Shaping a nanobody against an archaeal winged helix-turn-helix protein

The target was an archaeal protein containing an ArnR1-like winged helix-turn-helix domain, a kind of fold often used to bind DNA. The site was a largely helical surface with adjoining loops and a little strand. The binder was a nanobody of 120 residues.

Target sequence: MIFVRARGEDGNESGTSKDEPIRRRSSLEIAADMLEAARKGARKTSIMYRANLSHALLQSYLGVLVGEELLNRSGEPERFHLSEKGSKLLRHLQELKRLERAYNRKLELINELLPPNR

Starting nanobody: EVQLVESGGGLVQAGGSLRLSCAASGFTGPIPSMTWYRQAPGKEREWVAAISSSGGATYADSVKGRFTISRDNSKNTVYLQMNSLKPEDTAVYYCNVAVLGGNDPPIAYWGQGTQVTVSS

Backbone model:
């Protein structure tokens, strides 16, 4: 296979991108941001701000993460904490992100030596 | 197209019971976790109960021991059995599914709601 299409070539942006538009996050990226925000325990509003979510999207994703036992809710007022399952998922998501970055860097090097469809 | 339809609401006296249903259509496989919310007049929407794809259930403290969530995967339907109802359970009840685990942008699906009214 001479040509390899970049997978997930996207916004590894530092926020100083020249003319590139802001890329929308995938659902996995949103979940990872929420789990990270809750690592040391967090209130709902803290998760919303740190994961950059609308209130509606926050509620839907919290329902899923709590429902799948990735986050535990407790206390009054309520706080959200990573479960053991949630911690495992976060580690996998972080590794997935590192692998995607490594894959894209390799693909860029290949394409520089053997450009696709010139 | 994914659609969620709630049913089973109504008027009931305090101490009574109701069973809500949320039927999902448009999924090509097993539905993921499903969540019940409720919203009373003038109040914010409140998380009530959720059931995972593997059938694990979680509940808000205010409903533990009174409400039971369950699912029937053959019908893509989730149920909320509500027992020992109190006037403060009066609300519109919504079911919700959010798509998680894909590379696509996040998508949430909501039903139109079913009214539950508990009189004293």

All structures and outcomes here were computed by a model, and none was measured at the bench. Residues are numbered sequentially along each chain, not by an antibody scheme.

In the starting design, the nanobody's CDR3 loop lay across the target's S27, L57, S60, Y61 and V64. CDR1 and CDR2 met the target's E68, while the framework reached its Q59, V66 and R73. Every swap was made in the nanobody, and each variant was compared with the template, meaning the highest-ranked design up to that point.

G101V, in CDR3, ranked worse than the starting design. The glycine's backbone had formed a hydrogen bond with the target's S27, but with valine the model could not place the nanobody reliably. Valine branches close to the backbone and limits its angles, which may have suited this turn of the loop poorly.

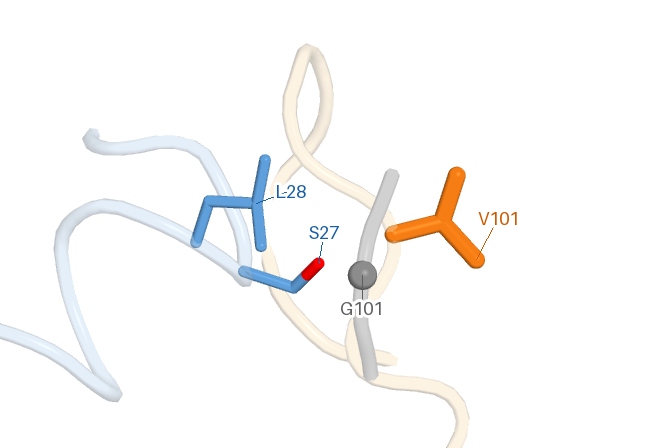
G101V is laid onto the earlier pose near target S27 and L28, with the old side chain gray, the new one orange and target residues blue. Only one of the repeated predictions is pictured each time, with dashes for its possible hydrogen bonds; the text counts only contacts that most of the models share.

T35R, in CDR1, was predicted to be damaging. The threonine had only grazed the target's G63 and V64, and the arginine variant had no dependable binding geometry. A long, charged side chain probably found too little room against this uncharged stretch of helix.

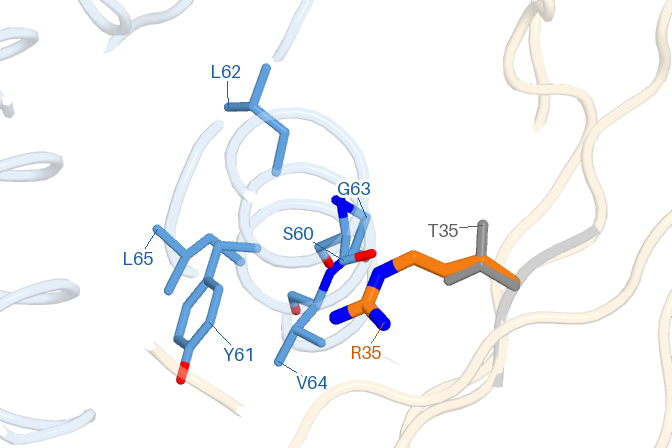
T35R is laid onto the earlier pose beside target residues S60 to L65.

N96S, in CDR3, was predicted to be tolerated, with essentially no change in rank. Asparagine had both rested against the target's S60 and hydrogen-bonded to it. Serine kept the bond but gave up the packing as the pose shifted, suggesting that a smaller polar group could serve here. The starting design remained the template.

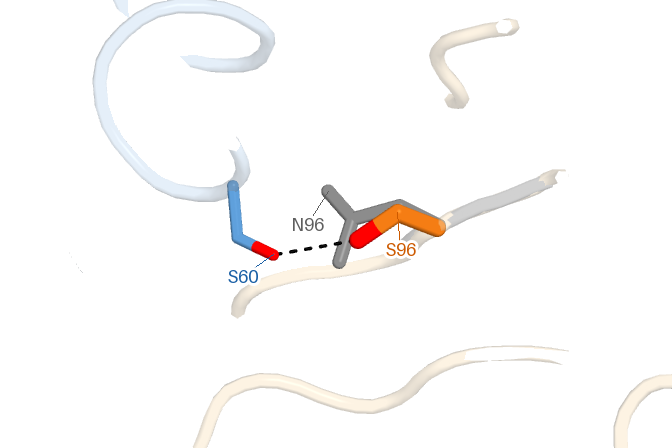
N96S is shown near target S60, with the old binder laid onto the new pose.

S33A, in CDR1, made the nanobody more likely to bind, by the model, and gave a new template. Serine had leaned on the target's E68 and bonded to it through the backbone. Alanine preserved these contacts and also settled against the target's G67. The pose shifted, and the nanobody's G101 lost its bond to target S27. The serine hydroxyl was apparently dispensable, and a methyl group may have fitted better against the helix surface that a glycine leaves exposed.

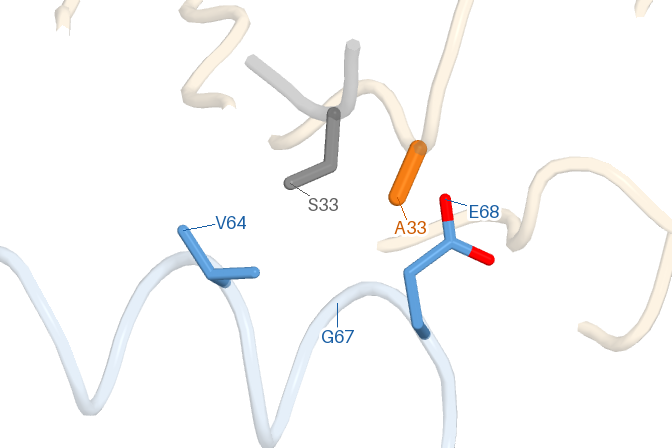
S33A is shown with target V64, G67 and E68.

G102V, in CDR3, left the ranking about where it was. Valine lost the glycine's bond to the backbone of target S27, although it still bonded to that residue and added contact with target L28. The nanobody's G101 and D104 gained backbone bonds to S27, while its P105 left target L57. The gains and losses seemed to cancel, and the swap was not kept.

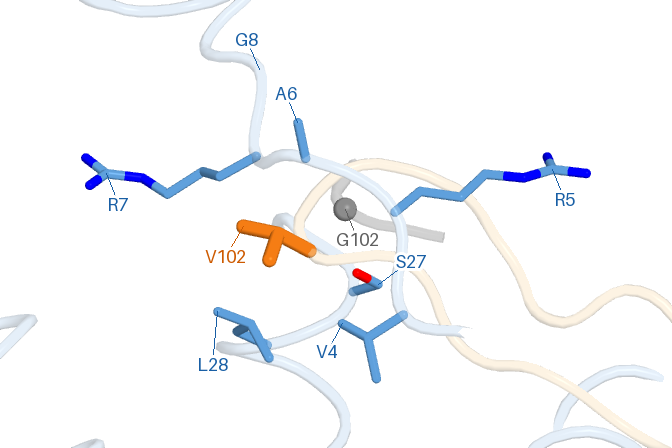
G102V is shown with target S27, L28 and residues V4 to G8.

A33K was predicted to bind worse. Alanine had sat snugly against the target's G67 and E68, whereas the lysine variant could not be positioned with confidence. A lysine near a glutamate might promise a salt bridge, but the space here was probably too shallow for so long a side chain.

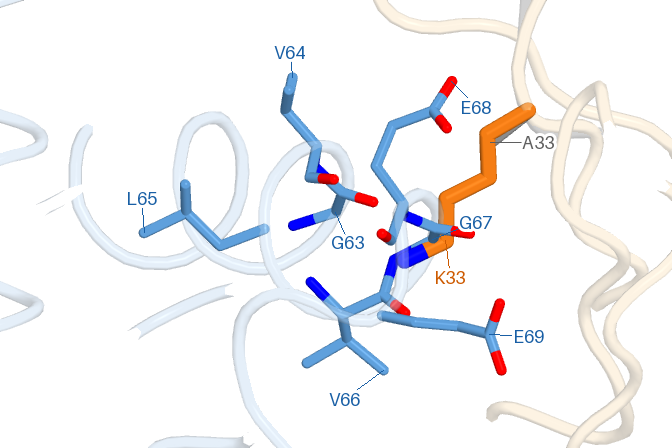
A33K is laid onto the earlier pose beside target residues G63 to E69.

A98N, in CDR3, ranked better and joined S33A in the template. Alanine had made only faint contact with the target's V64. Asparagine reached the target's S60 and G63, which lie about a helical turn apart, although the nanobody's L100 lost touch with target Y61. No new hydrogen bond appeared, so the benefit more plausibly came from filling the space above these small residues.

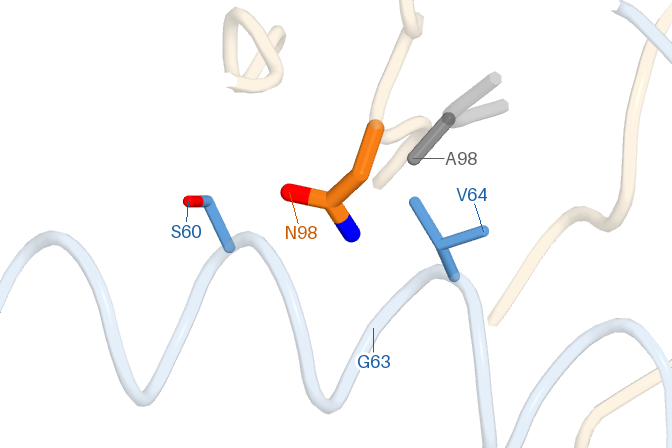
A98N is shown with target S60, G63 and V64.

G102V, made again on this template, ranked about the same as its parent. Here the glycine had scarcely reached the target's S27, and valine restored hydrogen bonding from the loop's backbone, including to the backbone of S27. The added bonding brought no clear gain, so the template kept glycine.

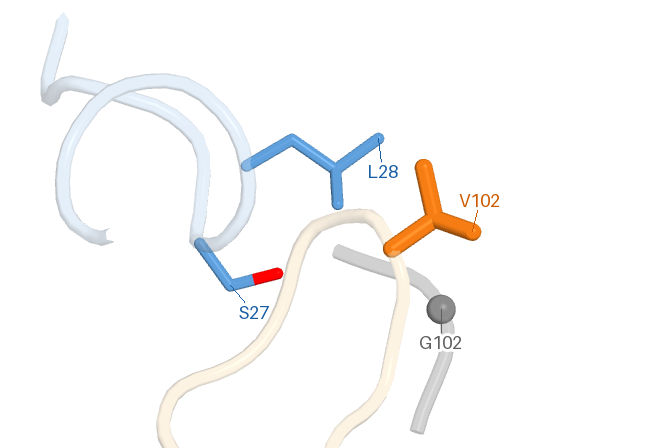
G102V is shown near target S27 and L28, with the old binder laid onto the new pose.

A33P+N98L+N103G was predicted to bind far worse. In the template, A33 had met the target's G67 and E68, N98 its S60 and G63, and the CDR3 residue N103 its R7. The variant yielded no trustworthy complex. Proline lacks a backbone NH and could have disrupted the bond to E68, but leucine also altered a close contact and glycine may have loosened the loop. No single swap could be blamed.

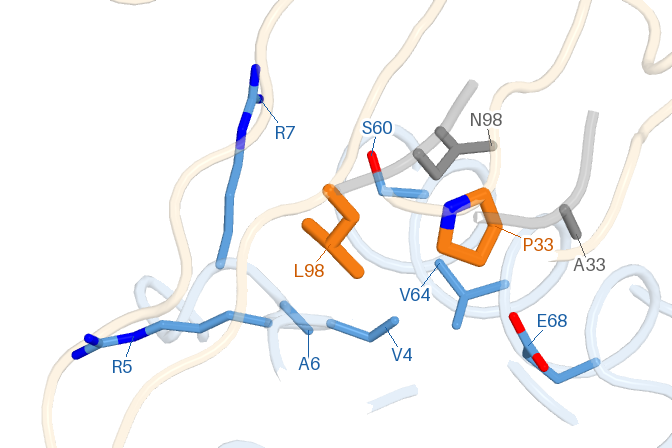
N98L and A33P are shown with target S60, V64, E68 and residues V4 to R7.

With P32L, in CDR1, the nanobody was much less likely to bind, by the model. Proline had only brushed the target's E68, yet the leucine variant had no well-defined placement. So light a contact hardly explained the loss. The proline ring may instead have held the loop in a shape that presented the neighboring A33 to the target.

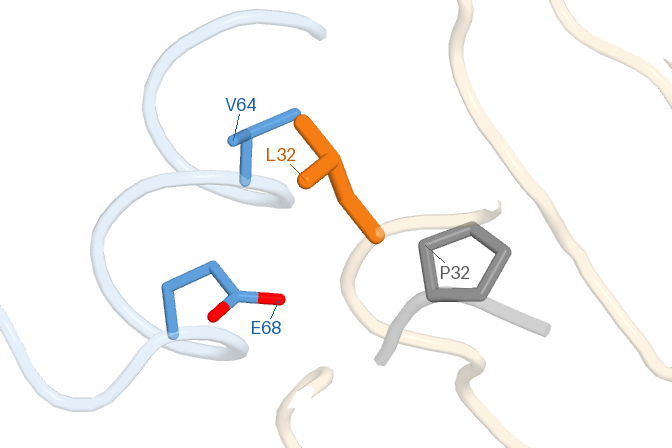
P32L is shown with target V64 and E68.

A50S, in CDR2, ranked worse. Alanine had lain at the edge of contact with the target's G67, and serine made no consistent contact at all, though the nanobody's L100 regained target Y61. The contacts gave no clear reason for the decline. One possibility was that the hydroxyl lacked a bonding partner in a sheltered spot.

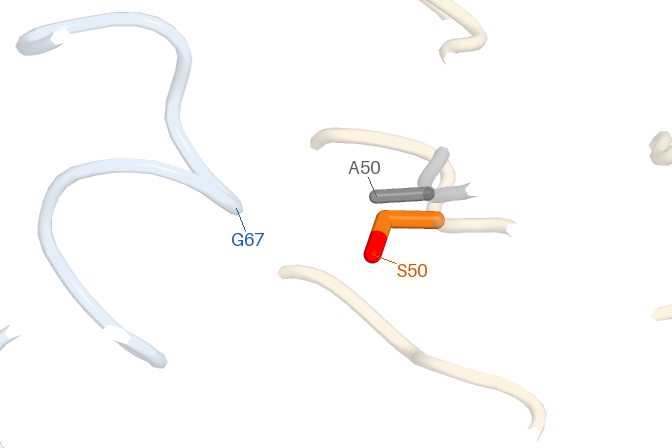
A50S is shown beside target G67.

A33L+S53V+P106A was predicted to be severely damaging. The nanobody adopted a different pose, in which L33 lay against the target's S60, G63 and V64 instead of G67 and E68. In CDR2, V53 kept a backbone bond to target E68 and touched target I2, but lacked the serine's side-chain bond to E68. In CDR3, A106 lost the contacts that proline had made with target S60, Y61 and V64. Several anchors changed at once, so their shares in the loss were unknown.

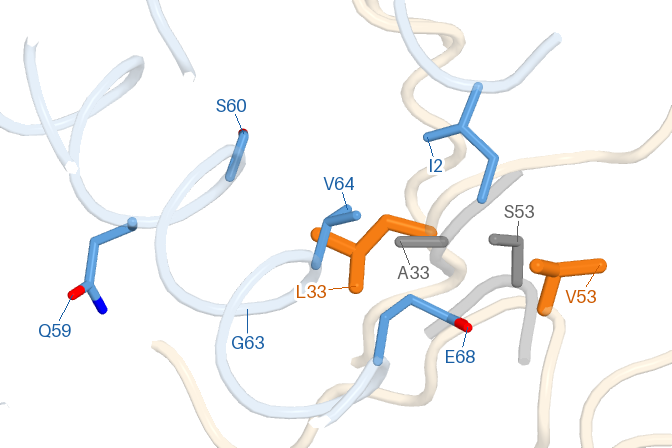
A33L and S53V are shown with target I2, Q59, S60, G63, V64 and E68, with the old binder laid onto the new pose.

P32N+I51W+D104P ranked far below the template. The original residues had all been marginal at the interface: P32 near the target's E68, I51 of CDR2 near its G67, and D104 of CDR3 near its S27. The model found no convincing arrangement for the variant. Losing one proline, gaining another and inserting a bulky tryptophan could each have distorted a loop, and their effects could not be separated.

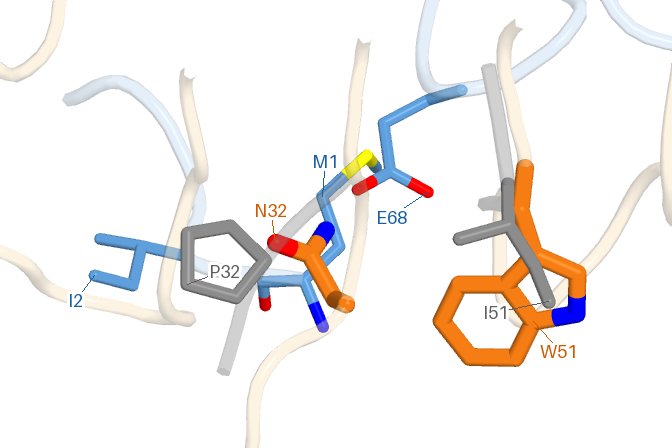
P32N and I51W are laid onto the earlier pose near target M1, I2 and E68.

P32Y was predicted to bind much worse. Proline's glancing contact with the target's E68 gave way to a complex too uncertain to interpret. Tyrosine offered an aromatic face and a hydroxyl but, like leucine, could not supply proline's restraint on the backbone, which may have mattered more.

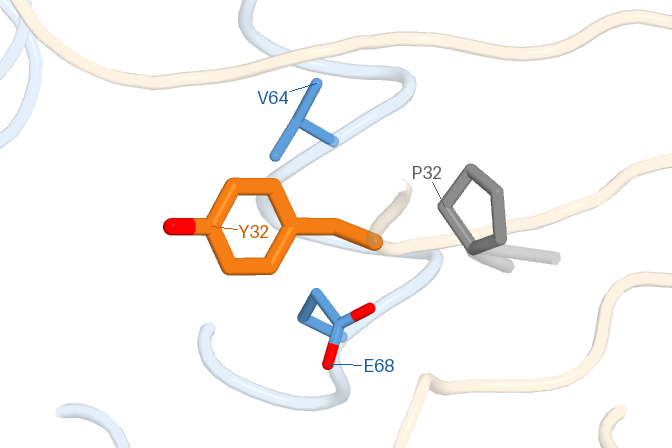
P32Y is shown with target V64 and E68.

L100F, in CDR3, was predicted to be advantageous and was carried forward with S33A and A98N. In the template, leucine had rested on the target's V64 alone. Phenylalanine kept that contact and extended to the target's S27, L28 and Y61. Its broad ring appeared to bridge a mostly hydrophobic patch between two helices that leucine had only partly covered.

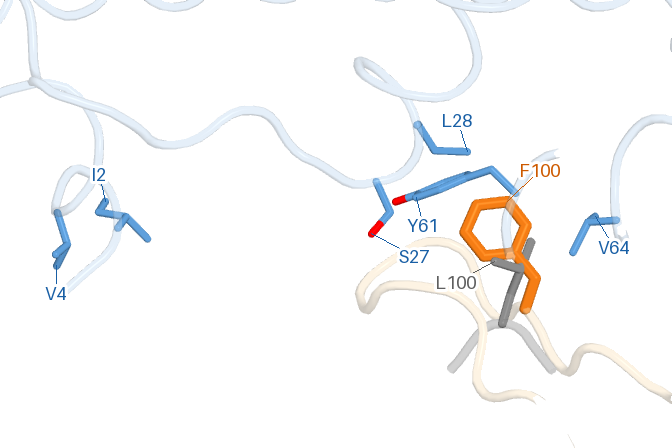
L100F is shown with target I2, V4, S27, L28, Y61 and V64.

G101R+G102V+A108P, all in CDR3, ranked better, and the whole set entered the template. G101 had lacked a stable contact, whereas R101 bonded through its backbone to the target's S27. G102 had only skimmed target S27 and L28, whereas V102 formed backbone hydrogen bonds with S27 and leaned against L28. Position 108 had no lasting target contact before or after, and the nanobody's F100 lost target Y61. The swaps may together have steadied the loop, but none could take the credit, and G102V alone had been neutral on earlier templates.

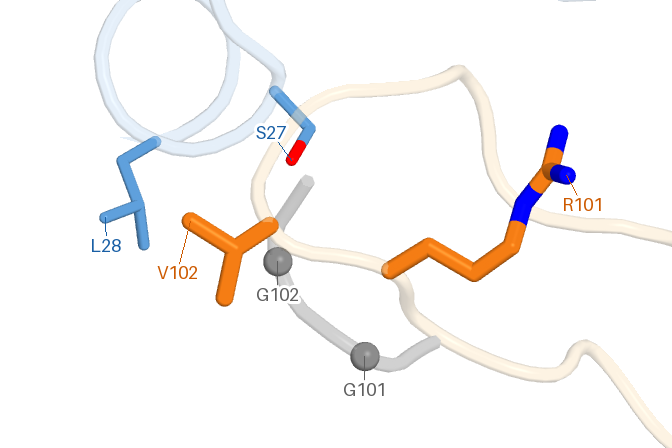
G102V and G101R are shown with target S27 and L28.

P32V left the nanobody far less likely to bind, by the model. Proline's slight contact with the target's E68 disappeared, valine found no regular partner, and the pose shifted. Since even this compact replacement fared badly, loss of the proline ring seemed a likelier cause than bulk alone.

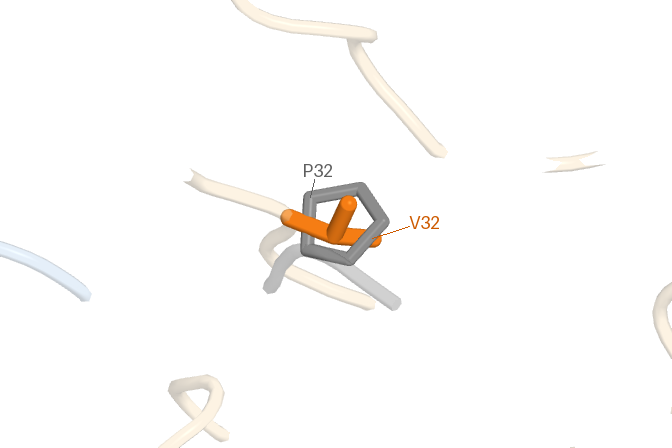
P32V is shown with the old binder laid onto the new pose and no target residue close enough to be drawn.

The best design overall carried S33A+A98N+L100F+G101R+G102V+A108P. It ranked far better than the starting nanobody, and its interface was predicted with confidence.

Final nanobody: EVQLVESGGGLVQAGGSLRLSCAASGFTGPIPAMTWYRQAPGKEREWVAAISSSGGATYADSVKGRFTISRDNSKNTVYLQMNSLKPEDTAVYYCNVNVFRVNDPPIPYWGQGTQVTVSS

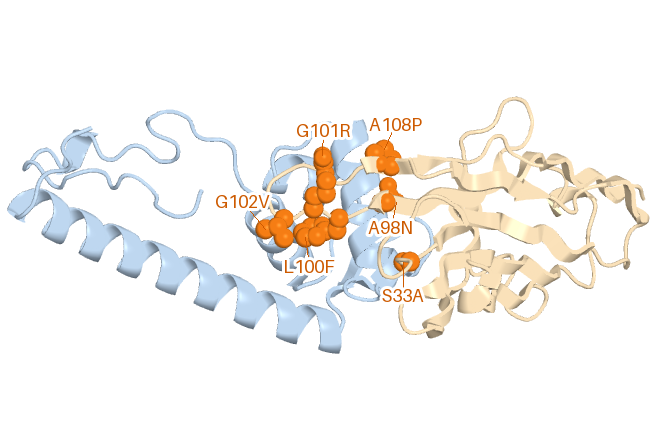
The final complex is shown with the target pale blue, the binder pale orange and the side chains that differ from the start as orange spheres.

The predictions favored a binder that followed the target's helix from L57 to E68 and also reached its S27 and L28. At the E68 end, they favored a small nonpolar residue at nanobody position 33, against target G67. The nanobody's S53 and S52 supplied hydrogen bonds to target E68 and E69, respectively, and its W47 covered target V66 and R73, although none of these three was varied alone.

Along the helix, the predictions favored asparagine over alanine at nanobody position 98, facing target S60 and G63, with the nanobody's P105 and P106 lying against target L57, S60, Y61 and V64. They favored an aromatic ring at position 100, spanning target L28 and V64. Target S27 was held by the backbone of nanobody R101 and V102, which were favored as a set with P108.

The predictions argued against long, charged side chains at nanobody positions 33 and 35, serine at 50, and a lone valine swap at 101. Above all, they favored keeping proline at 32, which hardly touched the target but whose every tested replacement was predicted to bind far worse.